# Side-chain swaps in a minibinder against a YhcG N-terminal domain protein

Our target was a YhcG N-terminal domain-containing protein from Bacteroidota. The site lay mainly along one helix of mixed hydrophobic and polar residues, bordered by neighbouring helices and loops.

Target sequence: MEVSEDSLFQSIKEIINQSREKVFRIANSTLLLTYWQIGQLIVEDEQKGKERAEYGKYTLKKLSKKLTLEFGKGFDESNLRNMRSFYNIFPIRDAVRHELSWTHYRLLLRQENNQKRIYYLNESIQNNWSSRDLKRQINSLACKSSAKSRH

The starting binder, with 67 residues and three helices: SKAETAAEIHRLAAQLAEVLEEVRRAGKVTPANLRRLLRLNRQFFENYAALTGSDEPDESMQRYLTV

Computed backbone of the complex, before any changes:
Amino acid sequence: MEVSEDSLFQSIKEIINQSREKVFRIANSTLLLTYWQIGQLIVEDEQKGKERAEYGKYTLKKLSKKLTLEFGKGFDESNLRNMRSFYNIFPIRDAVRHELSWTHYRLLLRQENNQKRIYYLNESIQNNWSSRDLKRQINSLACKSSAKSRH
Amino acid sequence: SKAETAAEIHRLAAQLAEVLEEVRRAGKVTPANLRRLLRLNRQFFENYAALTGSDEPDESMQRYLTV
Repeated sequence: MEVSEDSLFQSIKEIINQSREKVFRIANSTLLLTYWQIGQLIVEDEQKGKERAEYGKYTLKKLSKKLTLEFGKGFDESNLRNMRSFYNIFPIRDAVRHELSWTHYRLLLRQENNQKRIYYLNESIQNNWSSRDLKRQINSLACKSSAKSRH
Repeated sequence: SKAETAAEIHRLAAQLAEVLEEVRRAGKVTPANLRRLLRLNRQFFENYAALTGSDEPDESMQRYLTV
């Protein structure tokens, strides 16, 4: 029995796609873990500052400048606030997850209603939504909610 | 070249996987591992940006899947 030329091509294509997907999952997981850990350190630093009452060690503005200078883009104040919220709201299990990206989590963190956050989290995983798909879904429902909102 | 950049992405991914496994075994991220992750992630996303034309990490990673 022989592999047809078309079948061989499909097998090679699958190997290449699987390799790229493995790289993506590794990259995504380490990015999320790094941001979760930064969030943890920010929260712990804030807690130490509260215990001392008189001194704060860092503002997010100062931390943002230092991290940006040393490590490049991705450490503006807004993103640091998201990292802090990520740590506060999501367990480490989410930080090593492969199904969702940082952009997914940024969108989820903007949801004030925890039930909506859980809904979008689960839908994104179940339906393999891209972050663009998730953003479209959130915007569509927000638009409808705004139109129907009374109290 | 694009081939060289893609090879570098895979090389950096292997190093990131080693750090991730070390963190998984230890159950924590040490300051040394955090610095390594930050350095490797910077190099990684610079290569993604070079290959894909996007400097947003998430967008750049997604574009790589279809390059």

All structures and binding effects here were computed rather than measured, so they may be mistaken.

## V29→S

The swap V29→S was predicted to boost binding greatly. In this binder loop, valine had rested against target L33 and Q37; serine instead hydrogen-bonded to Q37, plausibly suiting its polar amide. Binder R24 also gained a hydrogen bond to the backbone of target V96. This variant became the running best.

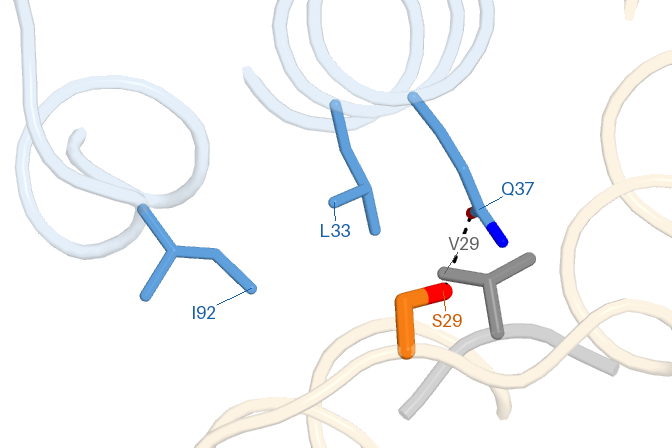
V29→S beside target L33 and Q37, with the old side chain gray, the new one orange and target residues blue. Only one of the repeated predictions is pictured each time, with dashes for its possible hydrogen bonds; a bond that most other predictions lack is treated as absent in the text.

## S29→N

With S29→N, computed binding went down sharply. Asparagine still hydrogen-bonded to target Q37, but the backbone of binder T30 lost its own bond to that residue. Perhaps the longer side chain displaced the loop. Serine stayed.

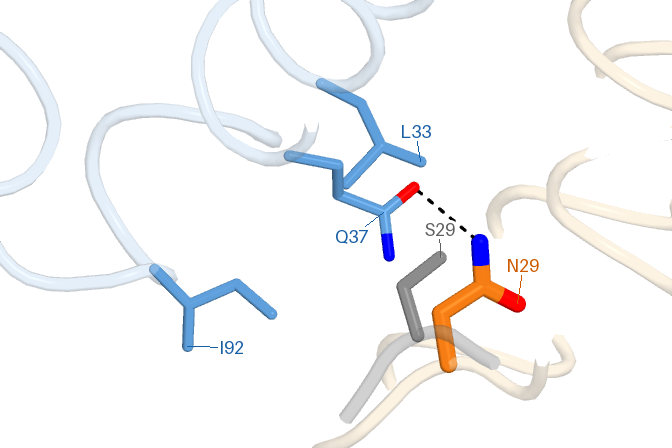
S29→N near target L33, Q37 and I92.

## L34→A, D55→G and Y64→F

Together, L34→A, D55→G and Y64→F were predicted to be very harmful, and were dropped. Binder L34 had touched target Q37 and L41, the aspartate had paired with target K73, and the tyrosine had covered target R20 and V23. The variant could not be placed reliably, so lost packing and charge pairing were only possible explanations.

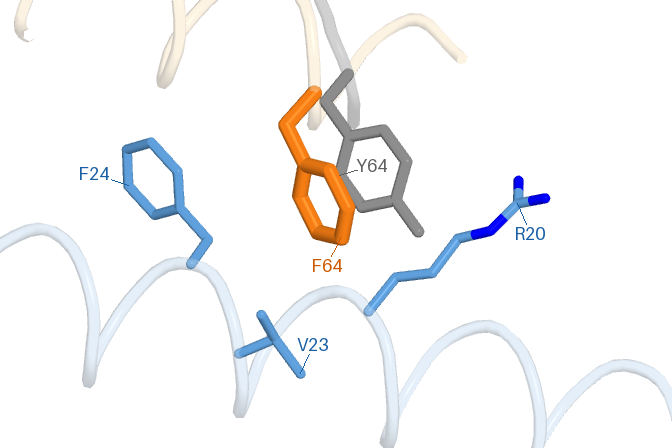
Y64→F near target R20, V23 and F24.

## S29→A, L34→V and Q62→L

Computed binding fell steeply with S29→A, L34→V and Q62→L, leaving the running best in place. These swaps removed the hydroxyl that had bonded to target Q37, shortened the side chain against target L41, and replaced the glutamine beside target F24. No dependable arrangement emerged to show the new contacts.

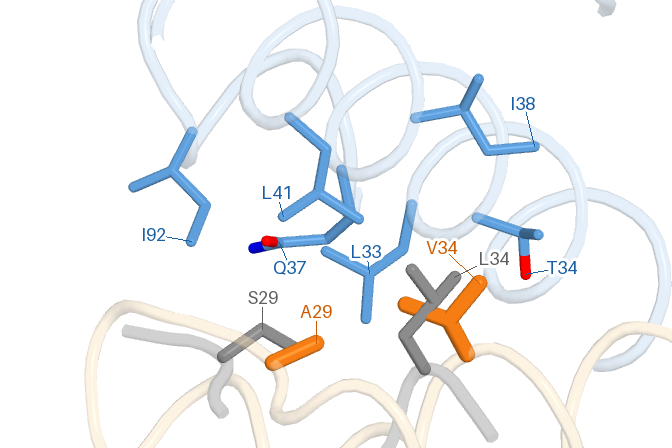
L34→V and S29→A around target L33, Q37 and L41.

## L37→P, R42→K and L65→Q

The combination of L37→P, R42→K and L65→Q was predicted to diminish binding severely. Proline only grazed the target where leucine had met T30 and L33, lysine lacked arginine's bond to target E70, and glutamine gave up packing against target R20, E21 and F24. The binder shifted, possibly because proline disrupted its second helix. None was kept.

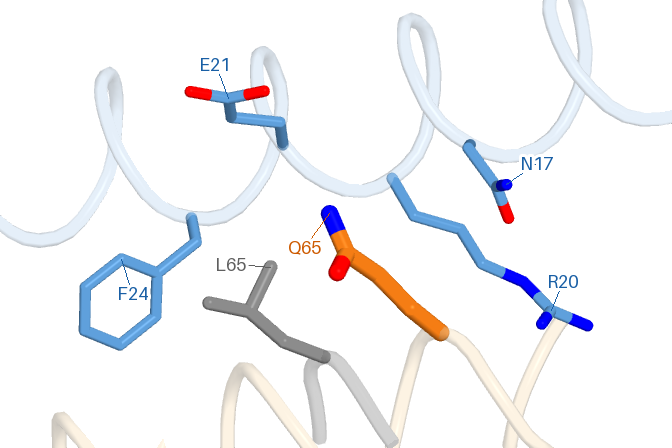
L65→Q beside target R20, E21 and F24.

## A13→H

On its own, A13→H was predicted to be very harmful. Both residues reached target V23 and I26 from the first helix, but binder H10 lost touch with target S19, and binder N41 lost its bond to target T30. The ring probably crowded a close fit, and alanine remained.

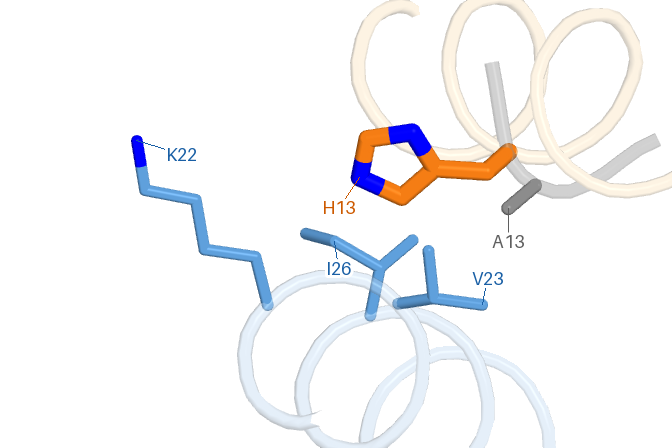
A13→H facing target V23 and I26.

## A6→E, L16→A and R42→K

Computed binding went up with A6→E, L16→A and R42→K, and all three entered the running best. Binder position 6, previously without a steady partner, formed a salt bridge with target R20. Binder A16 still touched target T30, while lysine preserved arginine's contacts with target E70 and F71. The new charge pair was an appealing explanation, though no variant isolated it.

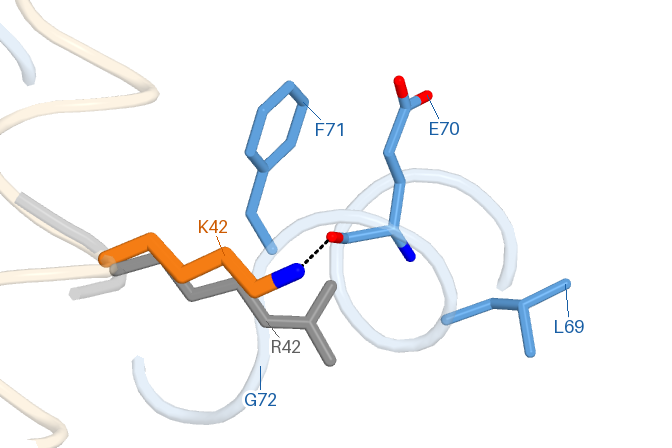
R42→K next to target E70 and F71.

## S29→V, L37→M and R39→T

The swaps S29→V, L37→M and R39→T were predicted to be harmless, with no gain to carry forward. Valine traded hydrogen bonds to target Q37 for packing against L33 and Q37, and methionine added contact with target T30. Binder position 39 merely brushed target F71 either way. Gains and losses may have cancelled.

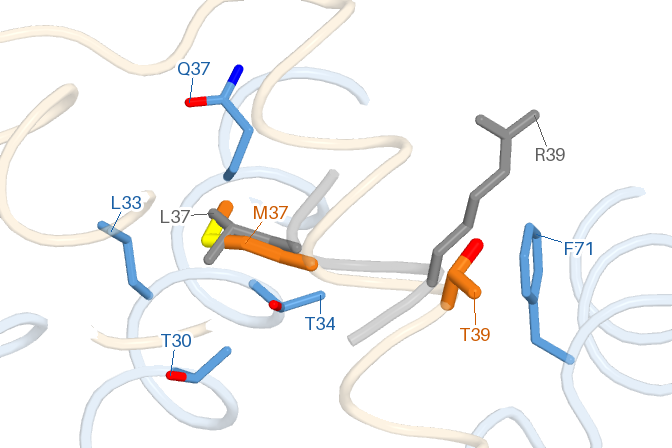
L37→M and R39→T with target T30, L33, T34 and F71.

## E6→Q, H10→T and T30→N

After E6→Q, H10→T and T30→N, computed binding held about level, and the running best stood. The binder's first helix lost its salt bridge to target R20 and its hydrogen bond to target S19, suggesting neither was indispensable. Binder position 30 still bonded to target Q37 through its backbone, which either residue could supply.

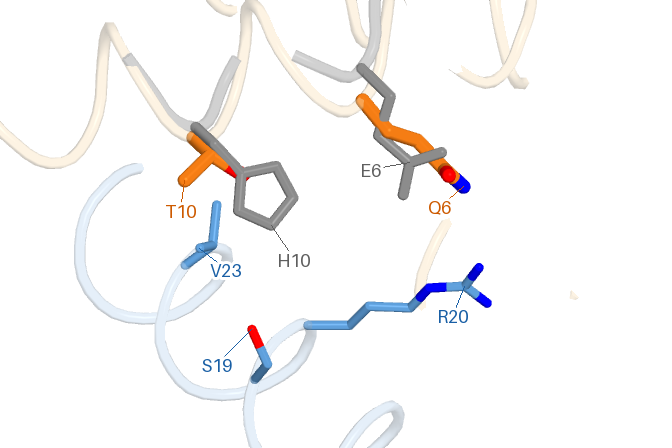
H10→T and E6→Q opposite target S19, R20 and V23.

## L20→Y, R24→A and R39→L

The variant carrying L20→Y, R24→A and R39→L was predicted to diminish binding and was set aside. Tyrosine left leucine's contacts with target I26 and L33 and bonded to the backbone of target V96, which binder position 24 no longer reached. Binder position 39 remained peripheral. Binder N41 also lost bonds to the target backbone, which may have contributed.

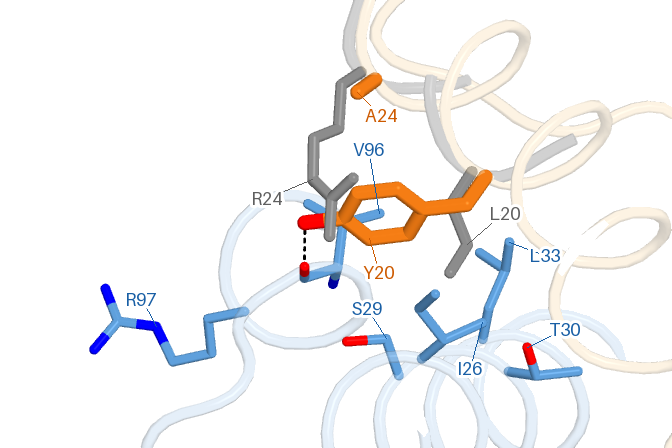
L20→Y and R24→A near target I26, S29, L33 and V96.

## L37→M

Taken alone, L37→M was predicted to be neutral and was not retained. The flexible methionine kept leucine's contacts with target L33 and T34 and also reached T30. Losses elsewhere, including binder L34's contact with target L41, may have offset that.

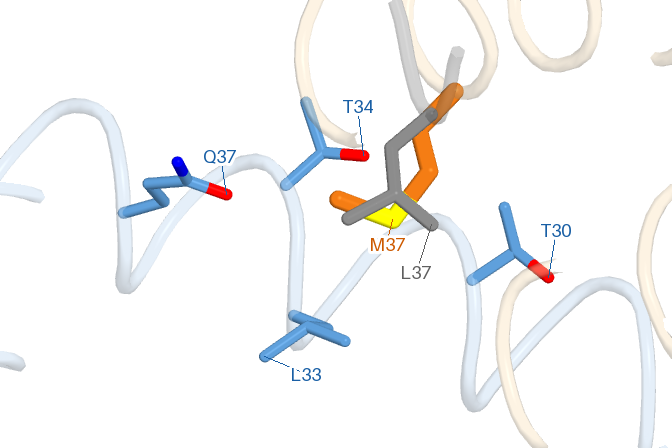
L37→M against target T30, L33 and T34.

## F44→I, D55→T and Q62→R

Computed binding was about unchanged by F44→I, D55→T and Q62→R, so the running best stayed. Packing against target A27 and F24 faded, and threonine touched target K73 without aspartate's salt bridge. The contacts did not explain why these losses were tolerated.

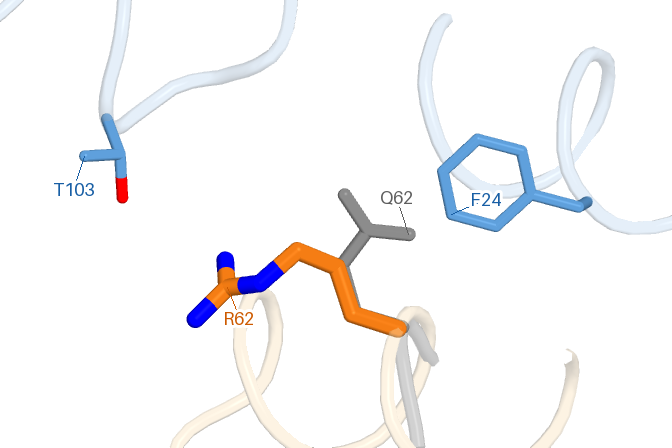
Q62→R near target F24 and T103.

## S29→V, L37→M and Q62→E

Combining S29→V, L37→M and Q62→E was predicted to be helpful, giving a new running best. Valine again lay against target L33 and Q37, and methionine against target T30 and L33. In the third helix, glutamate exchanged glutamine's contact with target F24 for hydrogen bonds to target S101, T103 and S131. Binder D58 also paired with target R106.

The first two swaps had been neutral alongside R39→T. That pointed toward glutamate, whose carboxylate suits hydroxyl partners, although it was never tested alone.

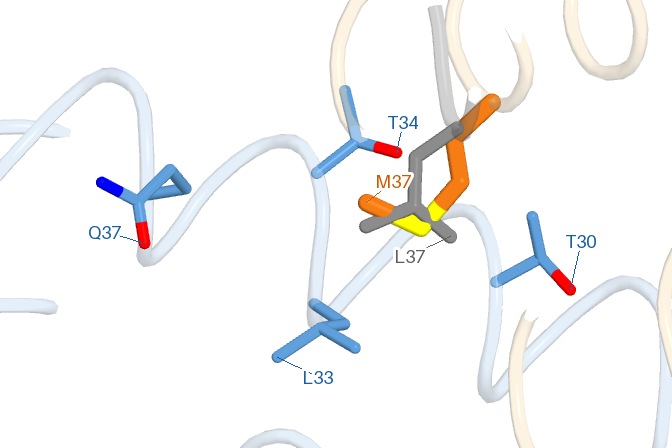
L37→M beside target T30, L33, T34 and Q37.

## I9→V, N41→L and Y64→D

With I9→V, N41→L and Y64→D, computed binding dropped a long way, and the variant was discarded. Valine settled against target V23, but leucine could not keep asparagine's hydrogen bond to target T34, and aspartate lost tyrosine's hold on target R20 and V23. The binder shifted, and either loss could have mattered.

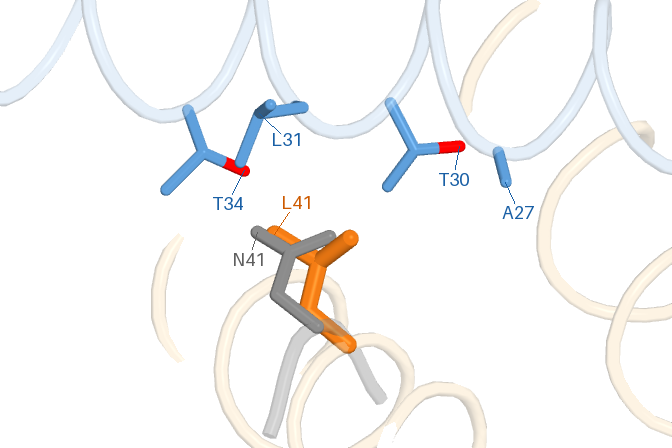
N41→L among target T30, L31 and T34.

## L20→F, L38→F and L65→Y

The aromatic swaps L20→F, L38→F and L65→Y were predicted to be strongly harmful. Both phenylalanines touched more of the target, with binder F38 reaching target I38 and L67, while tyrosine lost target R20. Binder A16 and A17 also lost their packing, as though the added bulk held the helices apart. The leucines stayed.

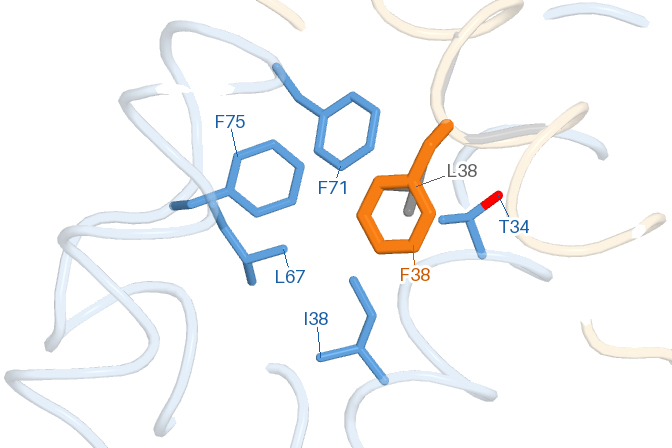
L38→F amid target T34, I38, L67, F71 and F75.

## M37→R

Computed binding went down with M37→R, so methionine remained. Arginine kept the packing against target T30 and L33 and added hydrogen bonds to target T34 and Q37, but binder E6, A16 and L20 lost packing contacts. Accommodating a long, charged side chain may have cost more than the bonds returned.

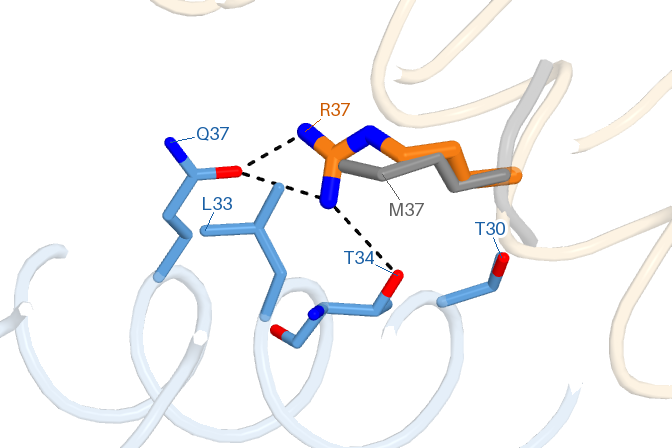
M37→R alongside target T30, L33, T34 and Q37.

## A6→E, L16→A, L37→M, R42→K and Q62→E together

The best design overall came from the S29→V, L37→M and Q62→E variant. It differed from the start by five swaps, with binder position 29 back at valine. Its predicted binding was far better than the start's, and its interface was modelled with confidence.

Final sequence: SKAETEAEIHRLAAQAAEVLEEVRRAGKVTPANLRRMLRLNKQFFENYAALTGSDEPDESMERYLTV

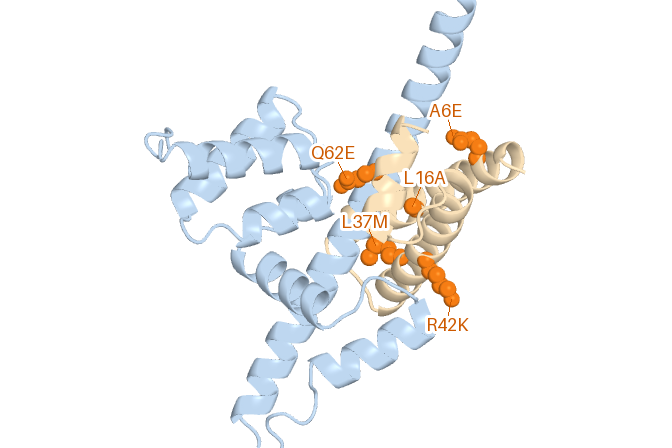
The final complex, with the target pale blue, the binder pale orange and side chains that differ from the start as orange spheres.

So what did this target want? Along its main helix, the predictions favored a close fit: alanine at binder position 13, leucines at 20, 34, 38 and 65, leucine or methionine at 37, and tyrosine at 64. They also favored designs with matched polar partners, with binder N41 at target T34 and binder E62 at target S101, T103 and S131. Acidic binder residues at 6, 55 and 58 met target R20, K73 and R106, though the first two pairings appeared dispensable. At binder position 29, serine's large early advantage over valine seemed to depend on its surroundings.

The predictions argued against histidine at binder position 13, asparagine at 29 and arginine at 37. On the less direct evidence of combined swaps, they also discouraged proline in the second helix, aromatic rings in place of the interface leucines, and stripping away the contacts of binder N41 and Y64. Extra contacts at one position seemed to count for little when the rest of the binder no longer fitted.